# Nanobody recognition of a ribosomal subunit interface protein

The target was a ribosomal subunit interface protein from Planctomycetota, or possibly one domain of it. The site lay across the face of a β-sheet, bordered by loops and a helix. All structures and binding changes described here came from computation, and none was measured in a laboratory.

Target sequence: MQIKISTRHGELAPEQRERLEEKAQKLTKFGRLMAIEIATLHEKGAWSVEFQVSAEHKNDFVATETGPTLEGATDQCLHKIESQLKRYKEKTQNHKGDVPQSGVPSRSAGLAPGEAE

Starting nanobody: QVQLVESGGGLVQAGGSLRLSCAASGFTFSIDPMGWYRQAPGKEREFVAAITGLVGSTYYADSVKGRFTISRDNAKNTVYLQMNSLKPEDTAVYYCAVLEYSGSVFQPEPLYWGQGTQVTVSS

Here is the predicted structure of the unmutated complex.
Amino acid sequence: MQIKISTRHGELAPEQRERLEEKAQKLTKFGRLMAIEIATLHEKGAWSVEFQVSAEHKNDFVATETGPTLEGATDQCLHKIESQLKRYKEKTQNHKGDVPQSGVPSRSAGLAPGEAE
Amino acid sequence: QVQLVESGGGLVQAGGSLRLSCAASGFTFSIDPMGWYRQAPGKEREFVAAITGLVGSTYYADSVKGRFTISRDNAKNTVYLQMNSLKPEDTAVYYCAVLEYSGSVFQPEPLYWGQGTQVTVSS
């Protein structure tokens, strides 16, 4: 998996980049990810953050958020991406033996302990 | 008010090229995902291409992949669609759109539409 961080205006401090990478790595618990790309913009007193997450089988997910802080906008993006990845994982994986996840499971398990609702 | 104005359509022979432009106004262009759609007579409007705002990643319908290229110029508030190796099947009205993503990048939600520009590819 590759993580790429870019800024459209200015540069992020090294600790900000490390924090973003650390947070992005936590998304791997929701499935097999191929790449995560993060873009940031700081303009007119606001931060905009965009996450683009590439999963298997051409399943890409995008979230963009704007807020007064980098950390807040990032956390909002992560929340959206996590929700999308949880639904993707539930659709594509069997959480209870041989019951496939097809978007309408015969018994909704949600996520396993540590992945669960 | 959001306005999207397409231009660059016309008549072209099969194998030829056209470049469509979409001039945008009335919003902050630099962060919104943008896309192109097309509608042939008697058919539903279909997705052609999209470009994300900050990352700038591009996505294409399978039918145009390798032949069409979407790009954006934030200084001019303009999105482009370069169409190469055109086929009669590409004949349609082409629409620019402002997009919103709430799920997979292959199922964006169009929020605002342009008026369209006609592309006709003769054999």

Residues are numbered sequentially along each chain, without an antibody numbering scheme. In the starting model, the binder's CDR2 loop lay around target Glu50 and Gln52, while CDR3 met target Asp60, Phe61 and Val62. Each step was compared with the baseline, the best design up to that point.

## Step 1: serine 30 to glutamine, threonine 52 to histidine, leucine 54 to asparagine

Binder Ser30 grazed target Arg8, Thr52 hydrogen-bonded to Glu50, and Leu54 rested on target Ala39, Leu41, Ser48, Val49 and Glu50. The variant ranked worse. It had no reliable pose, and the three edits could not be judged separately.

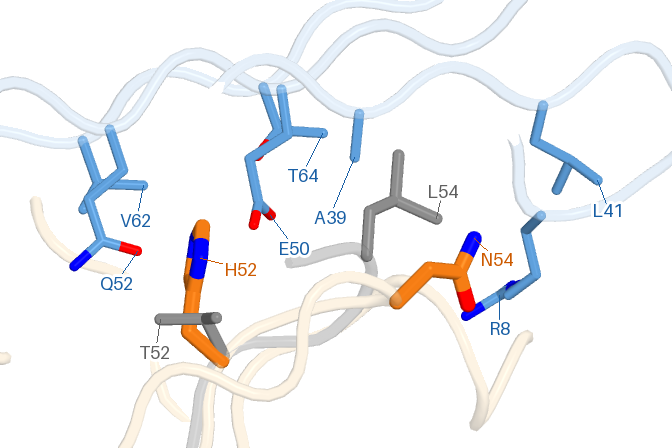
Leucine 54 to asparagine and threonine 52 to histidine, laid onto the earlier pose near target Ala39 and Glu50, with old side chains gray, new ones orange and target residues blue. Dashes in these pictures mark polar contacts in a single prediction; the discussion ignores those that don't recur across predictions.

## Step 2: glycine 53 to isoleucine, leucine 54 to phenylalanine, phenylalanine 106 to aspartate

Binder Gly53 made a backbone hydrogen bond to target Arg8, Leu54 lay on the sheet, and Phe106 brushed target Lys58. The combination was computed to be unfavorable. Its placement was uncertain, perhaps because two enlarged neighbors crowded CDR2.

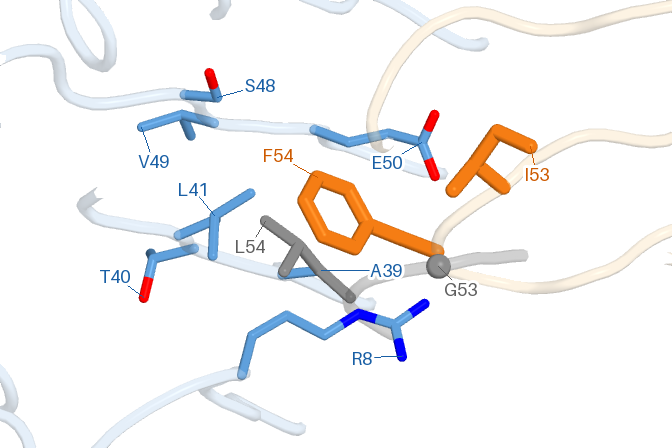
Leucine 54 to phenylalanine and glycine 53 to isoleucine, with target Arg8, Leu41 and Glu50.

## Step 3: glycine 53 to alanine

This edit added a methyl group to binder Gly53, whose backbone bonded to target Arg8. Predicted affinity rose sharply, and the variant became the baseline.

In a shifted pose, the Ala53 backbone bonded to target Glu50. Binder Ile31 and Leu54 gained packing on target Thr64, and Thr52 on Val62, although Leu54 left Leu41. Alanine restricts the backbone more than glycine does, so it may have steadied the loop in a shape that suited the sheet.

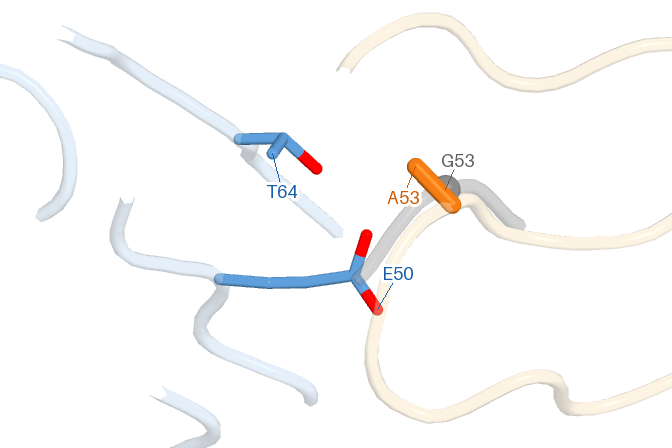
Glycine 53 to alanine, with the old binder laid onto the new pose beside target Glu50 and Thr64.

## Step 4: leucine 54 to aspartate, tyrosine 59 to phenylalanine, phenylalanine 106 to leucine

Binder Leu54 now covered the sheet from target Ala39 to Thr64. Tyr59 hydrogen-bonded to target Asp60 and leaned on Arg107, while Phe106 lay against target Pro105 and Ser106. The variant ranked far worse, and no dependable pose emerged. A carboxylate beside target Glu50 was a plausible liability, though it was not tested alone.

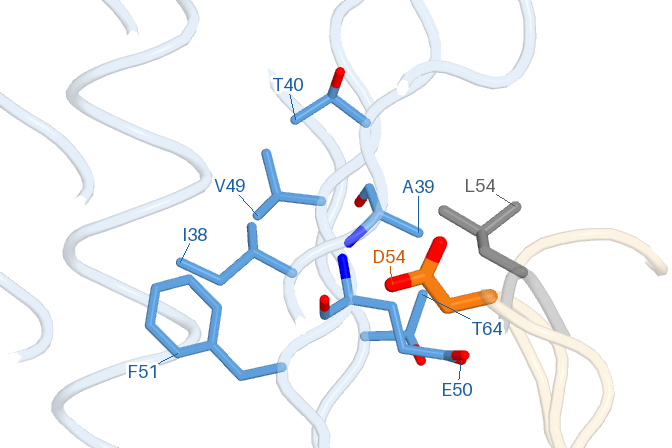
Leucine 54 to aspartate, laid onto the earlier pose near target Ala39, Glu50 and Thr64.

## Step 5: valine 55 to asparagine

Binder Val55 packed against target Glu37, Glu50 and Gln52, with a backbone bond to Glu50. The edit was predicted to diminish binding.

Asn55 added a hydrogen bond to Glu50 but no longer packed on the other two residues. In the altered pose, binder Ile31 lost target Thr64 and Tyr101 lost its backbone bond to Gln84. Even among polar target residues, nonpolar contact with their carbon stems seemed to be worth more than another hydrogen bond.

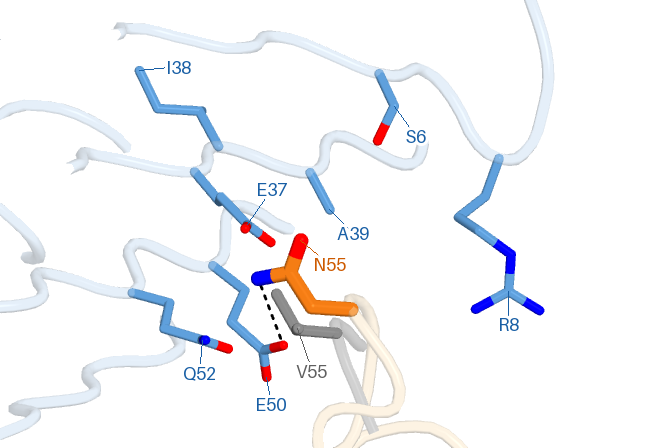
Valine 55 to asparagine, with target Glu37, Glu50 and Gln52.

## Step 6: tyrosine 59 to leucine

Binder Tyr59 bridged target Asp60 and Arg107. Predicted affinity fell steeply. Leu59 held no lasting contact, and the binder moved, regaining target Leu41 but giving up packing on Val62 and Thr64. Leucine probably lacked the reach and hydroxyl needed to brace this pose.

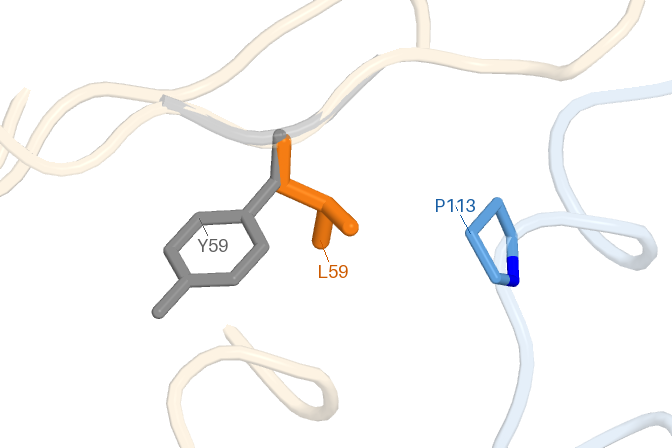
Leucine replacing tyrosine 59, with the old binder laid onto the new pose near target Pro113.

## Step 7: tyrosine 101 to tryptophan

Binder Tyr101, in CDR3, bonded through its backbone to target Gln84. The variant ranked about the same, and the baseline stood. Trp101 kept that bond and packed on target Val62, while binder Ser102 reached Arg87. There was apparently room for a larger ring, but no net reward.

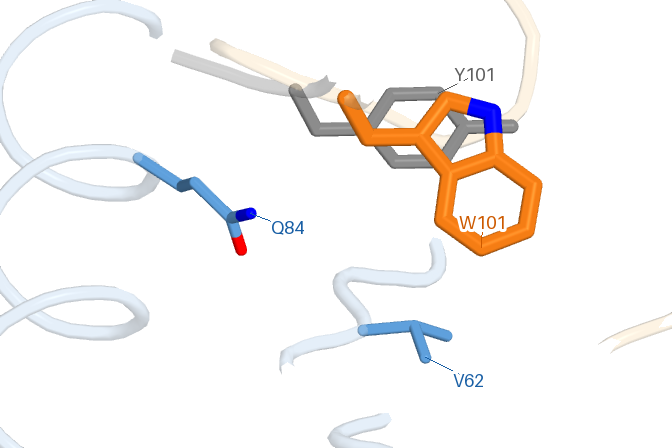
Tyrosine 101 to tryptophan, with target Val62 and Gln84.

## Step 8: tyrosine 59 to methionine

This edit put a flexible chain in place of the binder ring that met target Asp60 and Arg107. It was computed to be strongly unfavorable. Met59 found no stable partner, and binder Ser104 slipped off target Phe61. As with leucine, hydrophobicity alone did not appear to replace tyrosine's ring and hydroxyl.

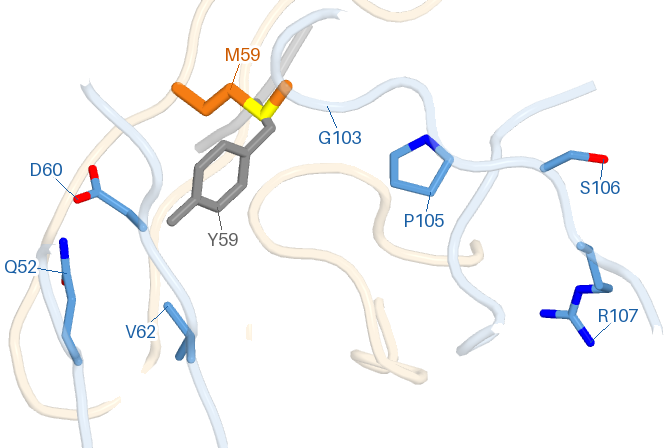
Tyrosine 59 to methionine, with target Gln52, Asp60 and Arg107.

## Step 9: phenylalanine 106 to glycine

Binder Phe106 rested on target Pro105 and Ser106. Removing its side chain was predicted to diminish binding. Gly106 made no persistent contact and the pose changed, probably through lost packing or a looser CDR3.

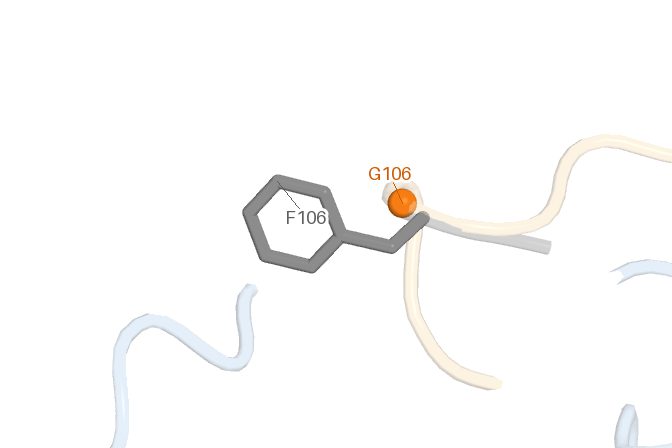
Phenylalanine 106 to glycine, with the old binder laid onto the new pose and no target residue close enough to draw.

## Step 10: phenylalanine 106 to tyrosine

Here the binder ring on target Pro105 and Ser106 received a hydroxyl. Predicted affinity was essentially unchanged, and phenylalanine stayed. Tyr106 packed on target Arg107 instead, suggesting that a ring was useful here but its exact partner mattered little.

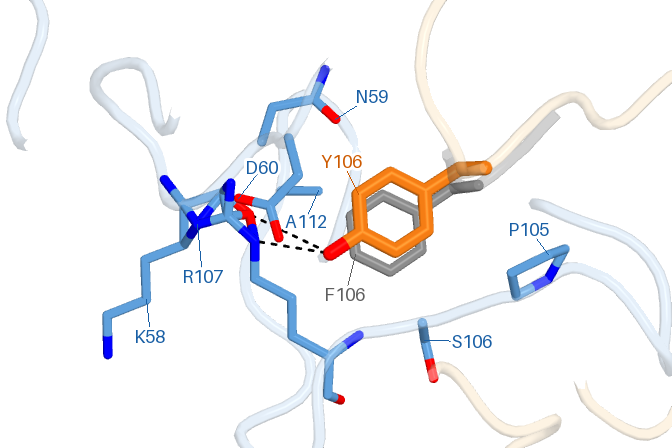
Phenylalanine 106 to tyrosine, with target Pro105, Ser106 and Arg107.

## Step 11: leucine 54 to asparagine

Binder Leu54 packed on target Ala39, Ser48, Val49, Glu50 and Thr64, and its backbone bonded to Arg8 and Glu50. The single edit ranked far worse and left the binder without a well-defined position. Asparagine is close to leucine in size, so polarity was the likely problem: burying an amide costs its hydrogen bonds to water.

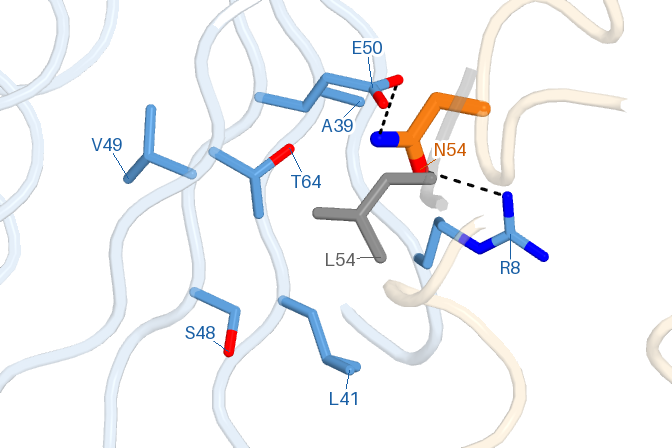
Leucine 54 to asparagine, with target Ala39, Val49, Glu50 and Thr64.

## Step 12: aspartate 32 to asparagine, valine 55 to isoleucine, valine 105 to arginine

Binder Asp32 had no regular partner, and Val55 lay on target Glu37, Glu50 and Gln52. Val105 paired backbones with target Asp60 and packed on Asp60, Phe61 and Val62. Together the edits were predicted to boost binding, and all three entered the baseline.

Asn32 remained free, Ile55 kept valine's contacts, and Arg105 packed on target Phe61, Tyr88 and Val104. As the pose shifted, binder Leu54 regained target Leu41 and Tyr101 hydrogen-bonded to Glu50, while a few other contacts lapsed. A less negative binder may have suited the acidic sheet, but no single edit could be credited.

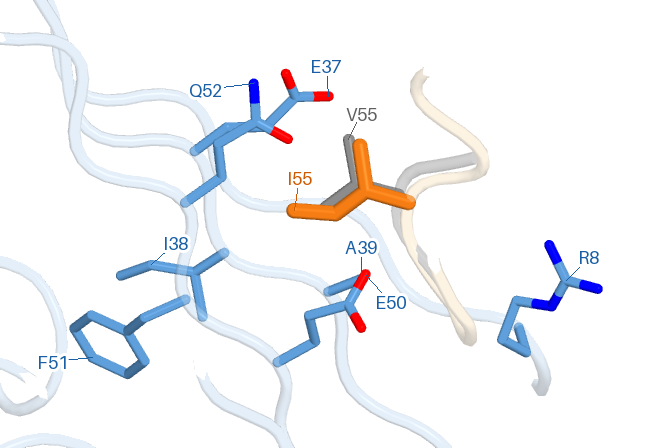
Valine 55 to isoleucine, with target Glu37, Glu50 and Gln52.

## Step 13: tyrosine 101 to phenylalanine

Binder Tyr101 now hydrogen-bonded to target Glu50 and Thr64 and packed on Val62, Ala63 and Thr64. Deleting its hydroxyl was computed to be unfavorable. Phe101 kept Val62 and made a backbone bond to Gln84, but both earlier hydrogen bonds vanished and binder Arg105 left target Phe61. A polar group on the ring, which tryptophan also offers, probably helped at this position.

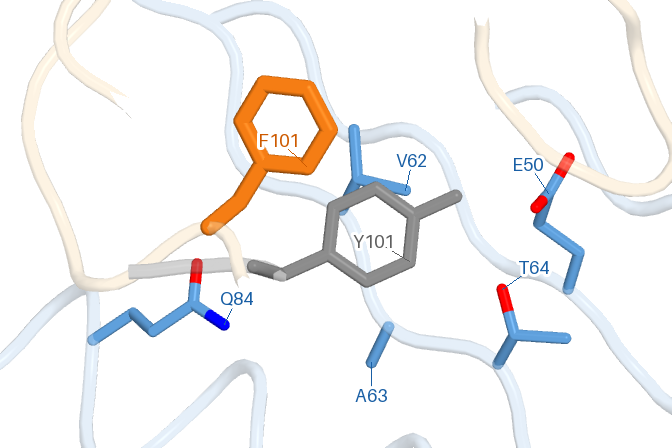
Tyrosine 101 to phenylalanine, with target Glu50, Val62 and Thr64.

## Step 14: serine 30 to valine, leucine 54 to isoleucine, serine 104 to glycine

Binder Ser30 skimmed target Leu41, Leu54 occupied its patch on the sheet, and Ser104 lightly touched target Phe61 and the helix. The variant ranked worse. Ile54 retained all of leucine's contacts except Leu41, Val30 and Gly104 stayed marginal, and binder Ser102 lost its backbone bond to target Gln84. These small differences did not single out a cause.

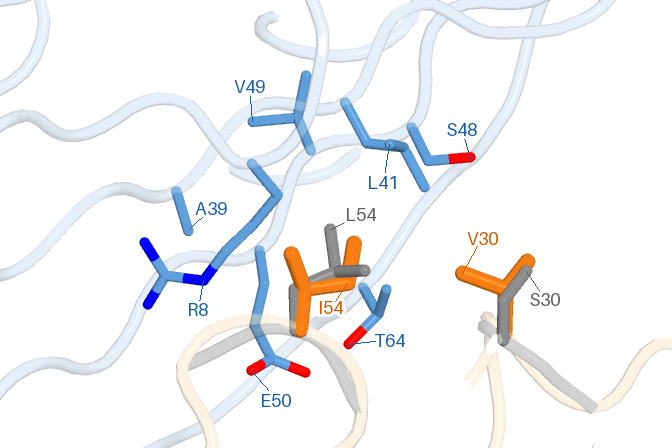
Leucine 54 to isoleucine and serine 30 to valine, with target Ala39, Leu41 and Ser48.

## Step 15: isoleucine 55 to phenylalanine

Binder Ile55 sat against target Glu37, Glu50 and Gln52. With phenylalanine, predicted affinity dropped sharply. The ring additionally reached target Ile38 and Ala39, but binder Thr52 lost its hydrogen bond to Glu50, Leu54 left Leu41, and Tyr59 left Arg107. The extra bulk seemed to gain local contact by displacing the rest of CDR2.

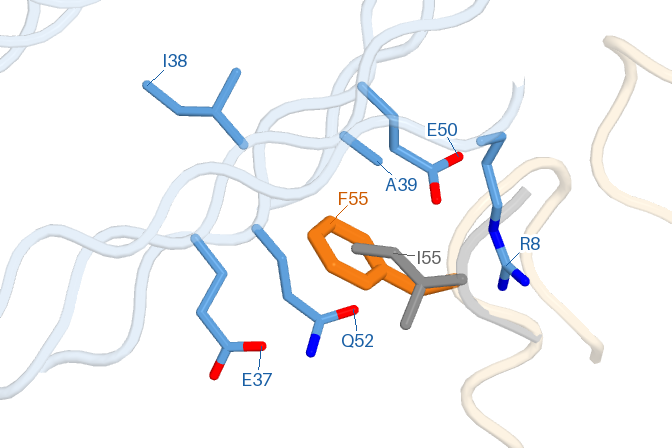
Isoleucine 55 to phenylalanine, with the old binder laid onto the new pose near target Glu37, Ala39 and Glu50.

## Step 16: serine 104 to methionine

Binder Ser104 made only glancing contact with target Phe61, Gln84, Arg87 and Tyr88. The edit was predicted to diminish binding. Met104 packed on target Arg87 and Lys91, but binder Tyr101 lost its bond to Thr64 and Ser102 its bond to Gln84. The longer chain may have pushed CDR3 out of place.

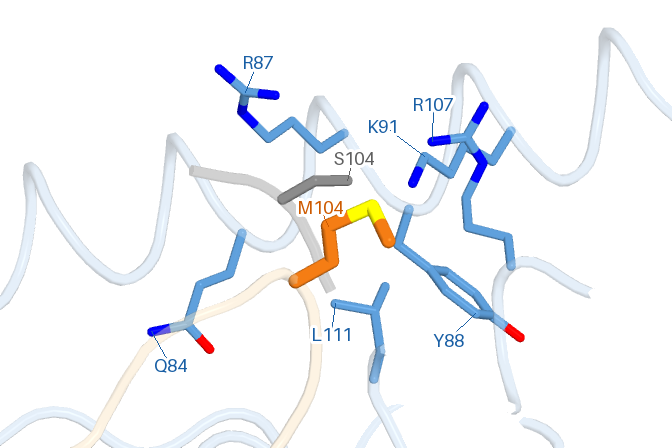
Serine 104 to methionine, with target Gln84, Arg87 and Lys91.

## Step 17: leucine 54 to asparagine

On this baseline, binder Leu54 covered target Leu41 as well as its other partners on the sheet. The edit was again computed to be strongly unfavorable, and no trustworthy pose resulted. The changes of step 12 evidently had not removed the need for a nonpolar residue here.

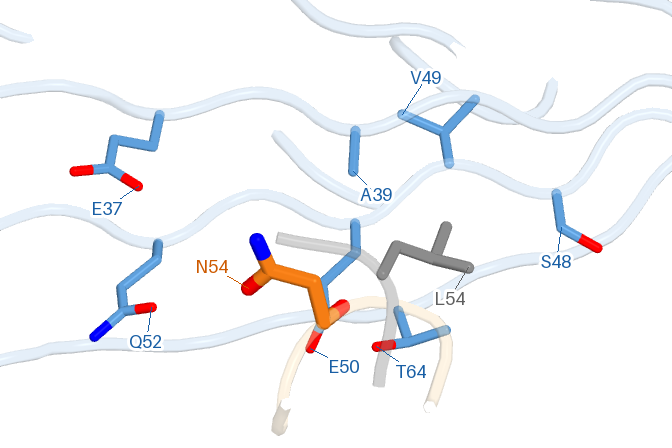
Leucine 54 to asparagine, with target Ala39, Ser48, Glu50 and Thr64.

## Step 18: glutamine 107 to glutamate

Binder Gln107, in CDR3, had no consistent target contact. The variant ranked better and became the baseline.

Glu107 formed a salt bridge with target Lys91, the likely source of the gain, since the edit added charge with little change in shape. The pose also adjusted: binder Thr52 packed on target Val62, Ala53 packed on Thr64, and Tyr101 recovered its backbone bond to Gln84. Leu54 left Leu41 and Tyr59 released Asp60 and Arg107, so those contacts were dispensable in this arrangement.

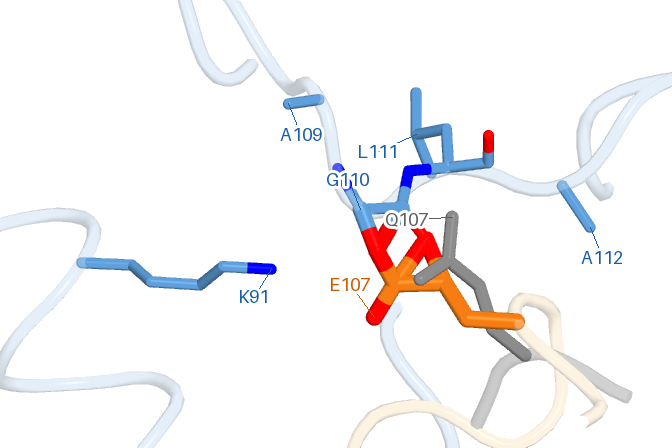
Glutamine 107 to glutamate, with target Lys91 and Leu111.

## Step 19: leucine 54 to isoleucine, isoleucine 55 to proline, glutamate 107 to aspartate

Binder Leu54 and Ile55 both packed on the sheet and made backbone bonds to target Glu50, while Glu107 paired with target Lys91. Predicted affinity fell greatly, and the pose could not be established. Proline cannot donate a backbone hydrogen bond and aspartate has less reach than glutamate, but neither effect was isolated.

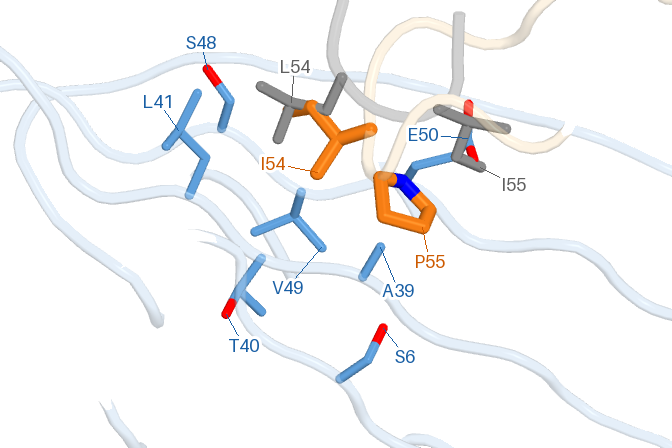
Leucine 54 to isoleucine and isoleucine 55 to proline, with target Ala39, Val49 and Glu50.

## What the target favored

The best design came from step 18 and ranked far better than the start, with a confidently modelled interface. It carried aspartate 32 to asparagine, glycine 53 to alanine, valine 55 to isoleucine, valine 105 to arginine and glutamine 107 to glutamate.

Final nanobody: QVQLVESGGGLVQAGGSLRLSCAASGFTFSINPMGWYRQAPGKEREFVAAITALIGSTYYADSVKGRFTISRDNAKNTVYLQMNSLKPEDTAVYYCAVLEYSGSRFEPEPLYWGQGTQVTVSS

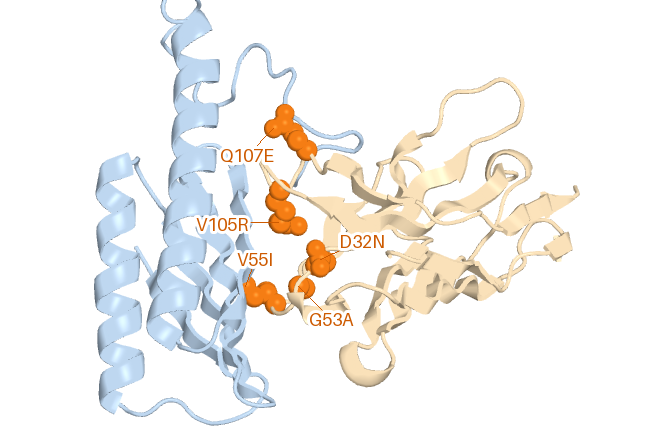
The final complex, with the target pale blue, the binder pale orange and side chains that differ from the start as orange spheres.

The predictions favored a CDR2 anchored on target Glu50, which bonded to binder Thr52 and the backbones of residues 53 to 55. They preferred alanine to glycine at binder position 53, leucine at 54, and a medium-sized aliphatic residue at 55.

In CDR3, they favored an aromatic residue with a polar group at 101, a small serine at 104 and a ring at 106. Complementary charges completed the modelled interface: binder Glu107 paired with target Lys91, and Arg105, never tested alone, with target Asp60.

The predictions argued against asparagine at binder positions 54 and 55, extra bulk at 55 or 104, and glycine at 106. They also disfavored aliphatic replacements for Tyr59, although its contacts did not persist in the final pose. New local contacts seldom paid when they came at the expense of the surrounding interface.